An isoleucine in a surface loop marks the binding site on molybdenum cofactor cytidylyltransferase from Gammaproteobacteria, the target of a 70-residue minibinder. All structures and binding outcomes here are predictions from modelled interfaces, and none is a measurement.

Target sequence: MTSEHRPRVLVLVMAAGFSRRFGITDKRTAILADGRSLLAATLSQLSSPTGASYQLAVVIRPEDDVVALGIPEHLRVLRAPAAADGLGASIADAVRAVADDAAFADVDSLAIMLGDMPAIHADTLTALIDAASRGQIVRPRYRDQPGHPVLFGRDFWGELGGLSGDEGGRTLLKANADCLLYIDLDDGGVVADIDTPEQLAQLSH

Starting binder: LRLFTVIVDVRYIVTEGGREREIVERMELHVLIPPSMRHRIHEILEIYLREQNRRYGKRYLSVEILSIRE

Backbone model:
């Protein structure tokens, strides 16, 4: 019998600043051949019912319309009031909201997932989650290149809550190098970035 | 894949004071598909609108493509 336990890792899909990398085109709402938006397809893949060992939430701007973004109606949504200030401000808003929410009281690590990295293998998330703990920062590495998502144990959420502007946590990682665990993985998706339409083509395969 | 910018007119129903009224709204949509599927953009948009109706209770009726550019 599988024990009924609440997943201790929360995956935050950062979708509040996603459109800026795609120029004036809102990459989140690009429609795929099957009629789903890019963000919705990404969230659906991460919401697999087959025993996910993590919780999932999406972080959006305060003014975003969840229906227009194609976000599933039961998915936990966090709104980042300072999202216009950049990725760091969005992360800080989201982390503070999570820390104050009783629904996430059992969470002891956050995976910061960039909204343009949908090519990550499920086994990759499993490996990172298995290494996660409240006192560790866990980061994937592919052929000596550090990647994403980065998992921040709860001990570091105070520092995440202090991020501002476009800061993505780089200074925090340098300051806490003795708590940073790299996981070497054979998944190029951890360093892949979807910056152009050609790179988006690889999502459907 | 190629990103297509598609200008459309979308027909949908709004309820105002208990009466239903049809609205046509011009929208800019972005479709990411192989170039070989360009002829299927209308079909893809219809699938998209049906999912919006089903998931979020929208009242979309039809879509008309005005222009497609890459």
């Amino acid at each position: 019998m599988t024990s009924e336990h609440r997943p201790r890792v929360l995956v935050l899909v950062m979708a509040a600043g996603f459109s800026r990398r795609f120029g004036i085109t809102d990459k989140r709402t690009a429609i795929l051949a099957d009629g789903r938006s890019l963000l919705a397809a990404t969230l659906s893949q991460l919401s697999s019912p087959t025993g996910a060992s993590y919780q999932l939430a999406v972080v959006i701007r305060p003014e975003d319309d969840v229906v227009a973004l194609g976000i599933p109606e039961h998915l936990r949504v966090l709104r980042a009031p300072a999202a216009a200030d950049g990725l760091g401000a969005s992360i800080a808003d989201a982390v503070r909201a999570v820390a104050d929410d009783a629904a996430f009281a059992d969470v002891d690590s956050l995976a910061i997932m960039l909204g343009d990295m949908p090519a990550i293998h499920a086994d990759t998330l499993t490996a990172l989650i298995d290494a996660a703990s409240r006192g560790q920062i866990v980061r994937p590495r592919y052929r000596d290149q550090p990647g994403h998502p980065v998992l921040f144990g709860r001990d570091f959420w105070g520092e995440l809550g202090g991020l501002s502007g476009d800061e993505g946590g780089r200074t925090l990682l340098k300051a806490n190098a003795d708590c940073l665990l790299y996981i070497d993985l054979d998944d190029g998706g951890v360093v892949a970035d979807i910056d152009t339409p050609e790179q988006l083509a690889q999502l459907s395969h | 894949l190629r990103l297509f910018t598609v200008i459309v007119d979308v027909r949908y129903i709004v309820t105002e004071g208990g009466r239903e009224r049809e609205i046509v709204e011009r929208m800019e949509l972005h479709v990411l598909i192989p170039p070989s599927m360009r002829h299927r953009i209308h079909e893809i948009l219809e699938i998209y609108l049906r999912e919006q109706n089903r998931r979020y209770g929208k009242r979309y009726l039809s879509v008309e493509i005005l222009s497609i550019r890459e």

That isoleucine is target I31. The binder's second strand pairs with its backbone, while the binder's helix runs past target A33 and G35 toward V67 and G70. Edits always refer to the binder, and each candidate is built on the best design so far.

## Candidate 1

I47F enlarges a helix residue that rests on target G35. In this variant, predicted recognition of the target is intact. The ring lies against target D34 instead, apparently trading one contact for an equivalent one. The edit is not kept.

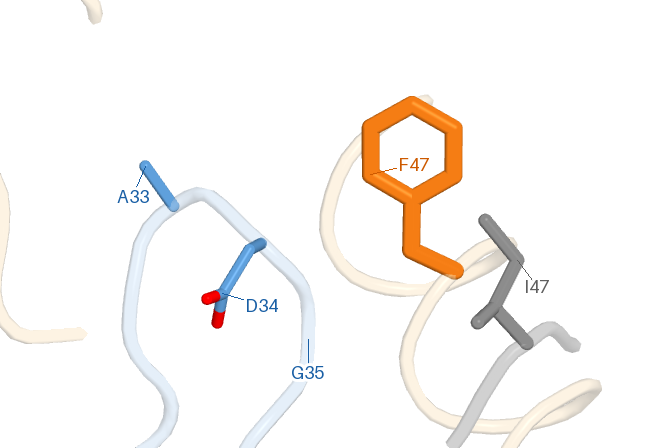
I47F beside target A33, D34 and G35, with the old side chain gray, the new one orange and target residues blue. The close-ups each come from a single predicted structure, whose polar contacts are dashed; the description keeps to bonds found in a majority of the models.

## Candidate 2

L29M alters a second-strand residue that leans on target I31. With it in place, the binder is predicted to match the best design so far. Methionine only grazes I31, which suggests that this side-chain contact contributes little. Leucine stays.

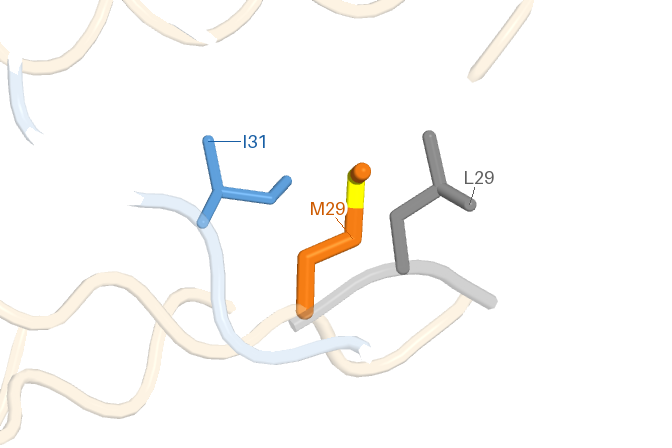
L29M next to target I31.

## Candidate 3

In L3H+L32E+I33L+Y48A, the original L3 touches target F22 and T25, and binder L32 pairs with the backbone of target I31 and meets target L32. Binder I33 covers target A33, and Y48 covers target I31 and G35. The variant is predicted to be a far worse binder and is discarded. No reliable pose emerges. A charge amid nonpolar packing and the loss of the tyrosine ring are plausible causes, but neither is isolated.

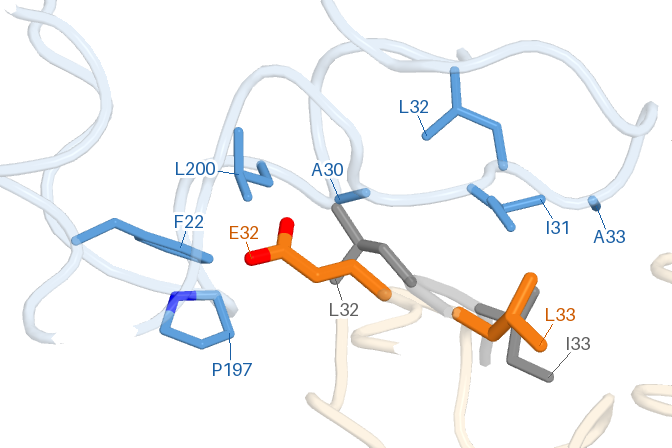
L32E+I33L overlaid on the earlier design's pose, near target I31, L32 and A33.

## Candidate 4

L3F replaces the first-strand leucine touching target F22 and T25. If it is introduced, binding is expected to stay about the same. Phenylalanine meets the same partners, so the extra bulk seems to add nothing. Leucine stays.

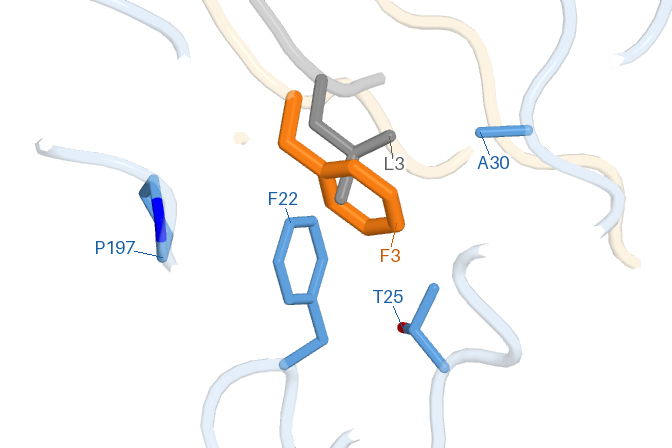
L3F near target F22 and T25.

## Candidate 5

L45F+Y48V changes two helix residues: L45 grazes target I31, and Y48 lies over target I31 and G35. The result is a large loss of predicted affinity, and the pair is dropped. The model finds no dependable pose. Valine may be too short to fill the tyrosine's place, although phenylalanine at 45 could also be responsible.

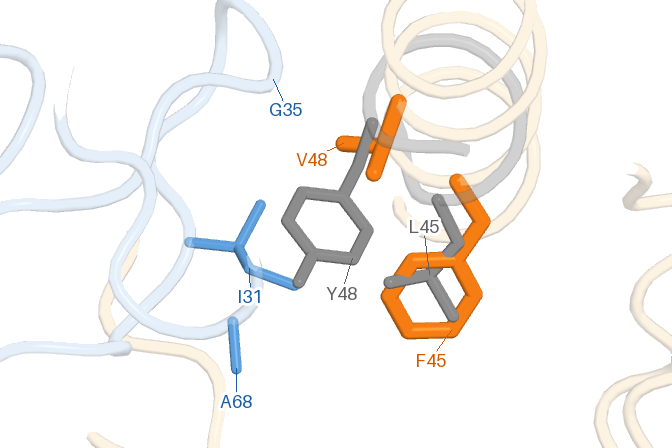
L45F+Y48V overlaid on the earlier design's pose, near target I31, G35 and A68.

## Candidate 6

In H30I+Y56M, the original H30 touches target T25 and pairs with the backbone of target I31. Y56 contacts target V67 and G70 and hydrogen-bonds to the G70 backbone. Judged against the best design so far, the pair confers improved predicted binding and is carried forward.

I30 keeps the histidine's contacts and adds target A30, while M56 settles on target V67. The pose shifts, bringing binder L32 to target A201, R55 to target V67, and Q52 into a hydrogen bond with the target A68 backbone. The gain may come from this reseating and cannot be assigned to either edit.

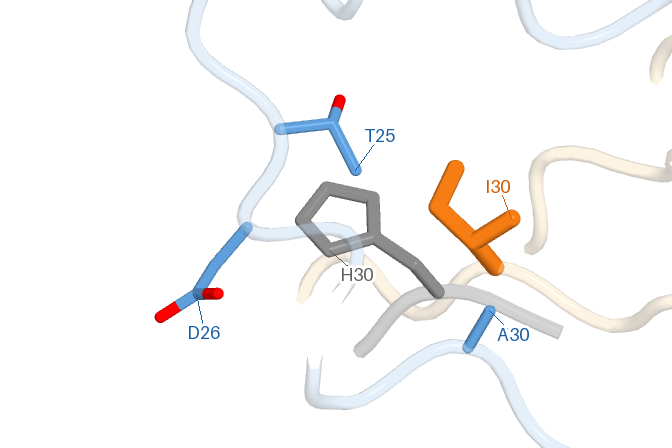
H30I beside target T25, D26 and A30.

## Candidate 7

In L1E+M37F+L45P+R55L, the original L1 touches target A201, S204 and H205, M37 touches target A33, and L45 grazes target I31. R55 lies on target V67 and G70 and hydrogen-bonds to the backbones of G70 and I71. Predicted recognition of the target is poorer, and the edits are dropped.

E1 hydrogen-bonds to target S204 and F37 keeps A33, but P45 makes no stable contact and L55 only brushes V67. Both the lost arginine hydrogen bonds and a proline within the helix could be costly.

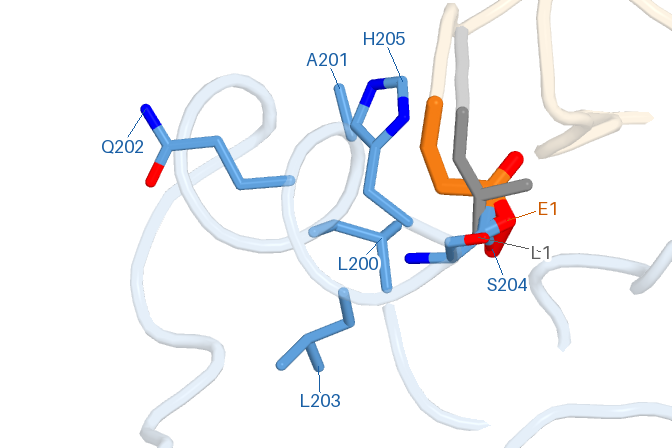
L1E near target A201, S204 and H205.

## Candidate 8

R2F+I33S replaces an arginine that grazes target A201 and an isoleucine that covers target A33. With both in place, the binder is predicted to fall far below the best design so far, and neither is kept. No pose is modelled with confidence. Serine would remove nonpolar cover from A33 and favors a strand less, though R2F may share the blame.

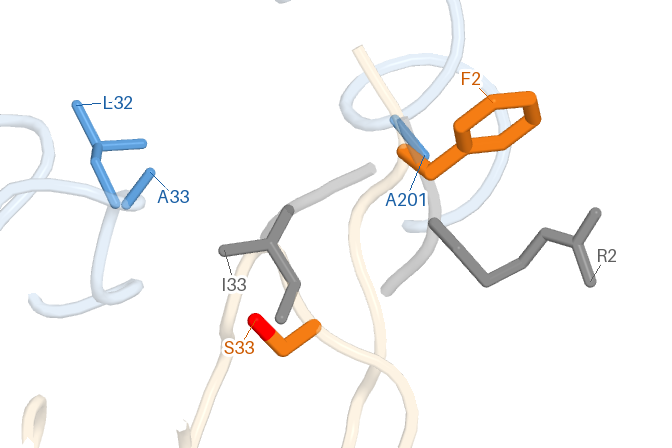
R2F+I33S overlaid on the earlier design's pose, near target L32, A33 and A201.

## Candidate 9

L1F+L3K+L29R+L32F replaces four leucines. L1 touches target A201, S204 and H205, L3 touches target P197, and L29 touches target I31. Binder L32 pairs with the I31 backbone and meets target L32, L200 and A201. The variant is predicted to be as good a binder as the best design so far and is not adopted.

F1 and F32 both reach target P197, K3 brushes target F22, and R29 adds a hydrogen bond to the target T29 backbone. The strand pairing survives, which may explain why so much side-chain change is tolerated.

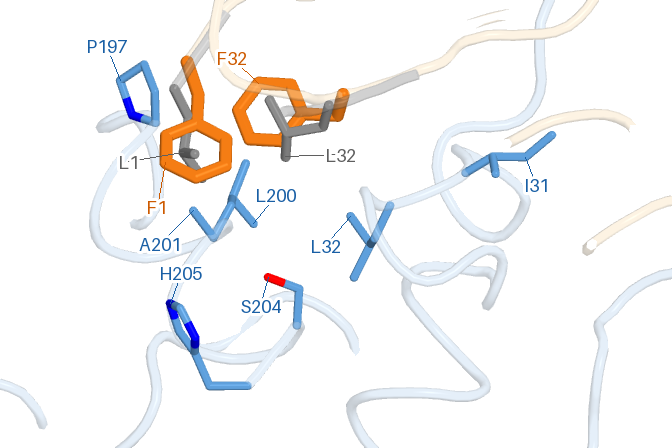
L1F+L32F near target I31, L32, P197, L200 and A201.

## Candidate 10

Q52L replaces a helix glutamine that hydrogen-bonds to the backbones of target V67 and A68. If it is introduced, binding is expected to improve, so the edit is carried forward. Leucine gives up those bonds and sits against V67. Elsewhere, binder L3 moves from target P197 to F22, and binder L32 leaves target A201. Covering the nonpolar valine is probably worth more than hydrogen bonds for which water competes.

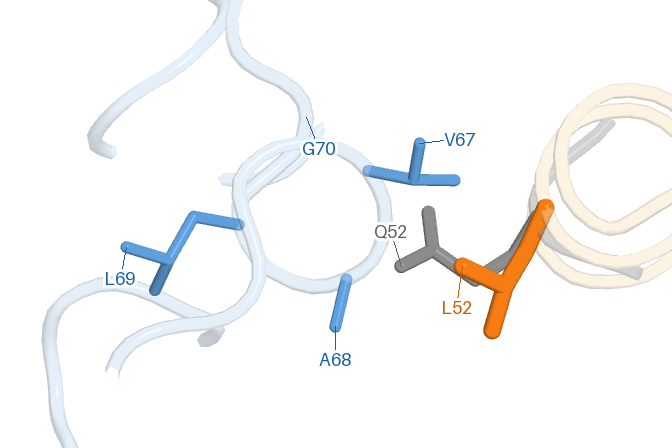
Q52L beside target V67 and A68.

## Candidate 11

In I33V+M56K, the original I33 touches target A33, and M56 touches target V67 and A68. Predicted affinity is at parity, and the pair is not kept. V33 still covers A33, while K56 stays on V67 and forms a salt bridge with target D65. The bridge brings no net gain here, perhaps because losing the A68 contact or trimming residue 33 offsets it.

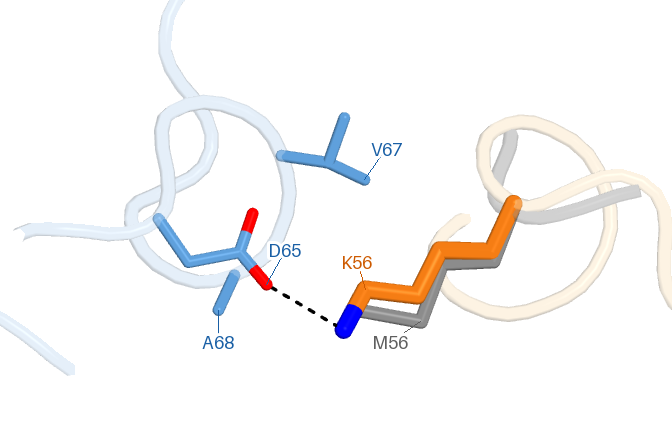
M56K near target D65, V67 and A68.

## Candidate 12

In L1M+I30Q, the original L1 touches target P197 and A201, and I30 touches target T25 and A30 while pairing with target I31. Judged against the best design so far, the edits confer no change in predicted binding and are set aside. M1 keeps A201. Q30 meets target I24, hydrogen-bonds to the T25 backbone and preserves the pairing, so position 30 appears to accept polar and nonpolar side chains alike.

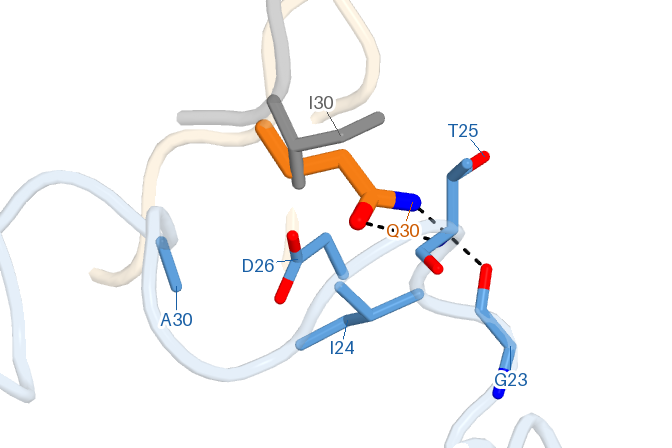
I30Q near target I24, T25 and A30.

## Candidate 13

In I30H+Y48H+L52I+M56R, the outgoing I30 contacts target T25, A30 and the I31 backbone, and Y48 covers target I31 and G35. L52 and M56 both touch target V67, with M56 also on A68. Predicted recognition of the target is better, and all four edits are carried forward.

H30 meets target I24 and keeps the pairing. H48 retains the tyrosine's partners and adds a hydrogen bond to the G35 backbone. I52 and R56 stay on V67, and R56 forms a salt bridge with target D65. Adding polar bonds while preserving packing probably helps, but this comparison singles out no edit.

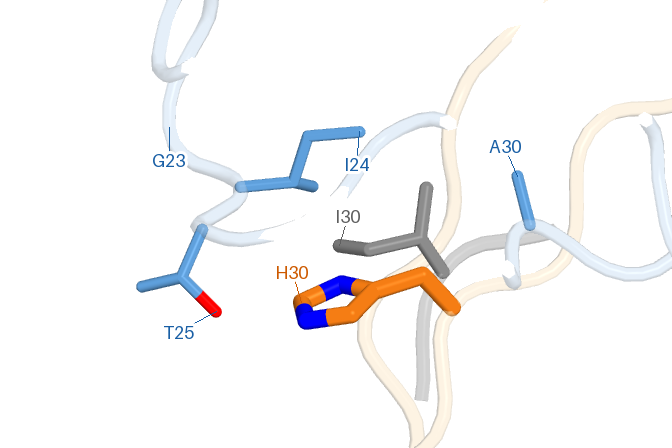
I30H near target I24, T25 and A30.

## Candidate 14

R56L replaces the arginine that bridges to target D65 and rests on V67. With it in place, the binder is predicted to underperform the best design so far, so arginine stays. Leucine keeps the V67 contact but cannot pair with the aspartate. The salt bridge therefore seems to matter in this design, although lysine's bridge gave no net gain in candidate 11.

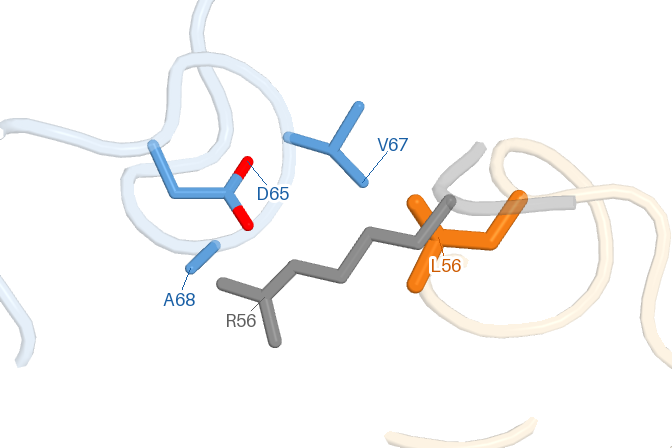
R56L near target D65, V67 and A68.

## Candidate 15

L29Q puts a polar residue in place of the leucine on target I31. The variant is predicted to bind as well as the best design so far and is not adopted. Glutamine still lies against I31, and binder L1 and L32 pick up target P197 and L200, respectively. As methionine and arginine also suggested, position 29 seems undemanding.

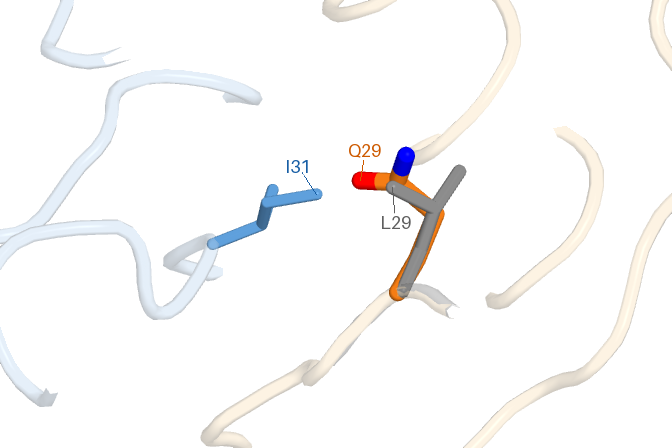
L29Q next to target I31.

## Candidate 16

I52V shortens the isoleucine resting on target V67. If it is introduced, binding is expected to stay about the same. Valine still reaches V67, suggesting that nonpolar character matters more here than exact size. Isoleucine stays.

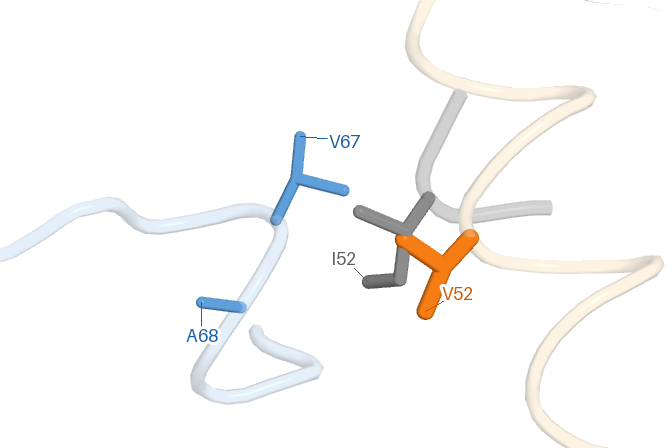
I52V beside target V67 and A68.

## Candidate 17

In L3Q+I44V+R54Y+R55L, the original L3 touches target I24, and I44 touches target A33. R54 forms a salt bridge with target E73, while R55 lies on target V67 and hydrogen-bonds to the I71 backbone. Predicted affinity falls, and the set is dropped.

V44 and L55 keep their nonpolar contacts, but Q3 and Y54 have no lasting partner. Losing both the E73 bridge and the I71 hydrogen bond is a likely cause, though the edits are not separated.

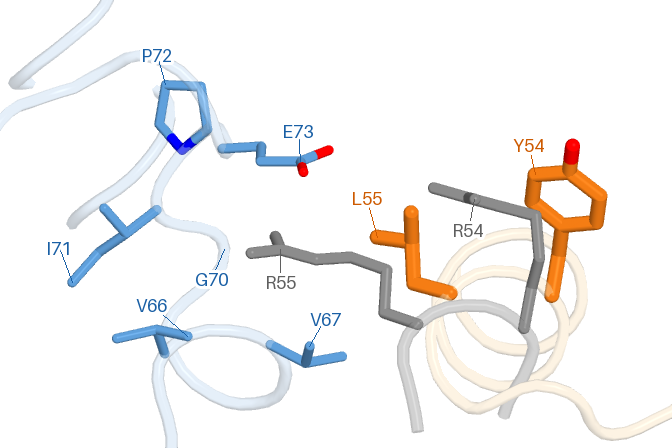
R54Y+R55L near target V67, I71 and E73.

## Candidate 18

R55L+R56S replaces two arginines on target V67, of which R55 also bonds to the target I71 backbone and R56 to target D65. Judged against the best design so far, the pair confers greatly diminished predicted binding and is discarded. Both polar links vanish, and the new residues only skim V67. The arginines probably serve twice, packing with their stems and bonding with their charged tips.

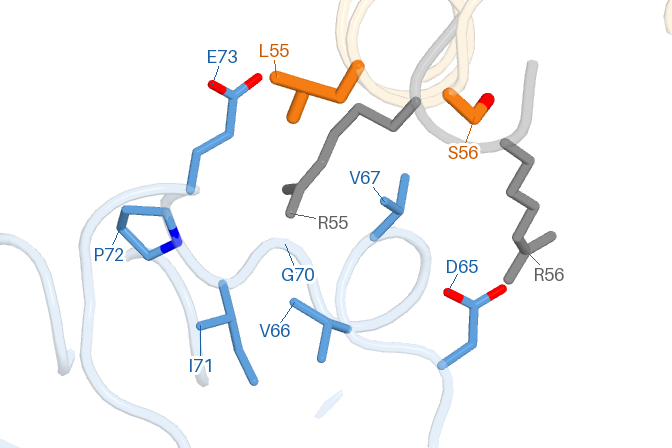
R55L+R56S near target D65, V67 and I71.

## What the target wants from a binder

The best design overall is candidate 13: LRLFTVIVDVRYIVTEGGREREIVERMELHVLIPPSMRHRIHEILEIHLREINRRRGKRYLSVEILSIRE

It differs from the start by Y48H+Q52I+Y56R, position 30 having returned to histidine. It is predicted to bind far better than the start, with a confidently modelled interface.

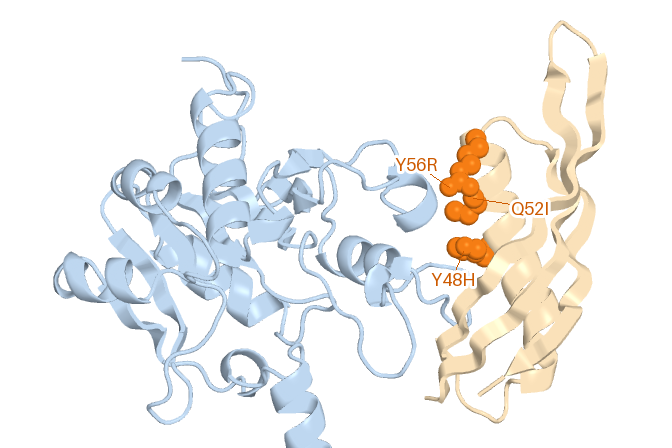
The final complex, with the target pale blue, the binder pale orange and side chains that differ from the start as orange spheres.

The predictions favor a strand that pairs with the backbone of target I31 through binder positions 30 and 32, with leucine or phenylalanine at 32. Target A33 is covered by nonpolar residues at binder 33, 37 and 44. A ring at 48 suits target I31 and G35, and histidine there also bonds to the backbone. Binder positions 1, 3, 29, 30 and 47 tolerate a change of side chain.

Farther along the helix, the predictions favor a branched aliphatic residue at 52 against target V67, and arginines at 54, 55 and 56 for target E73, the I71 backbone and D65, respectively. Single edits support the choices at 52 and 56 most directly. Glutamine at 52 and leucine at 56 are disfavored. Small residues at 48, glutamate at 32, serine at 33, proline at 45 and leucine at 55 are also best avoided, although each appears only alongside other edits in variants predicted to bind worse.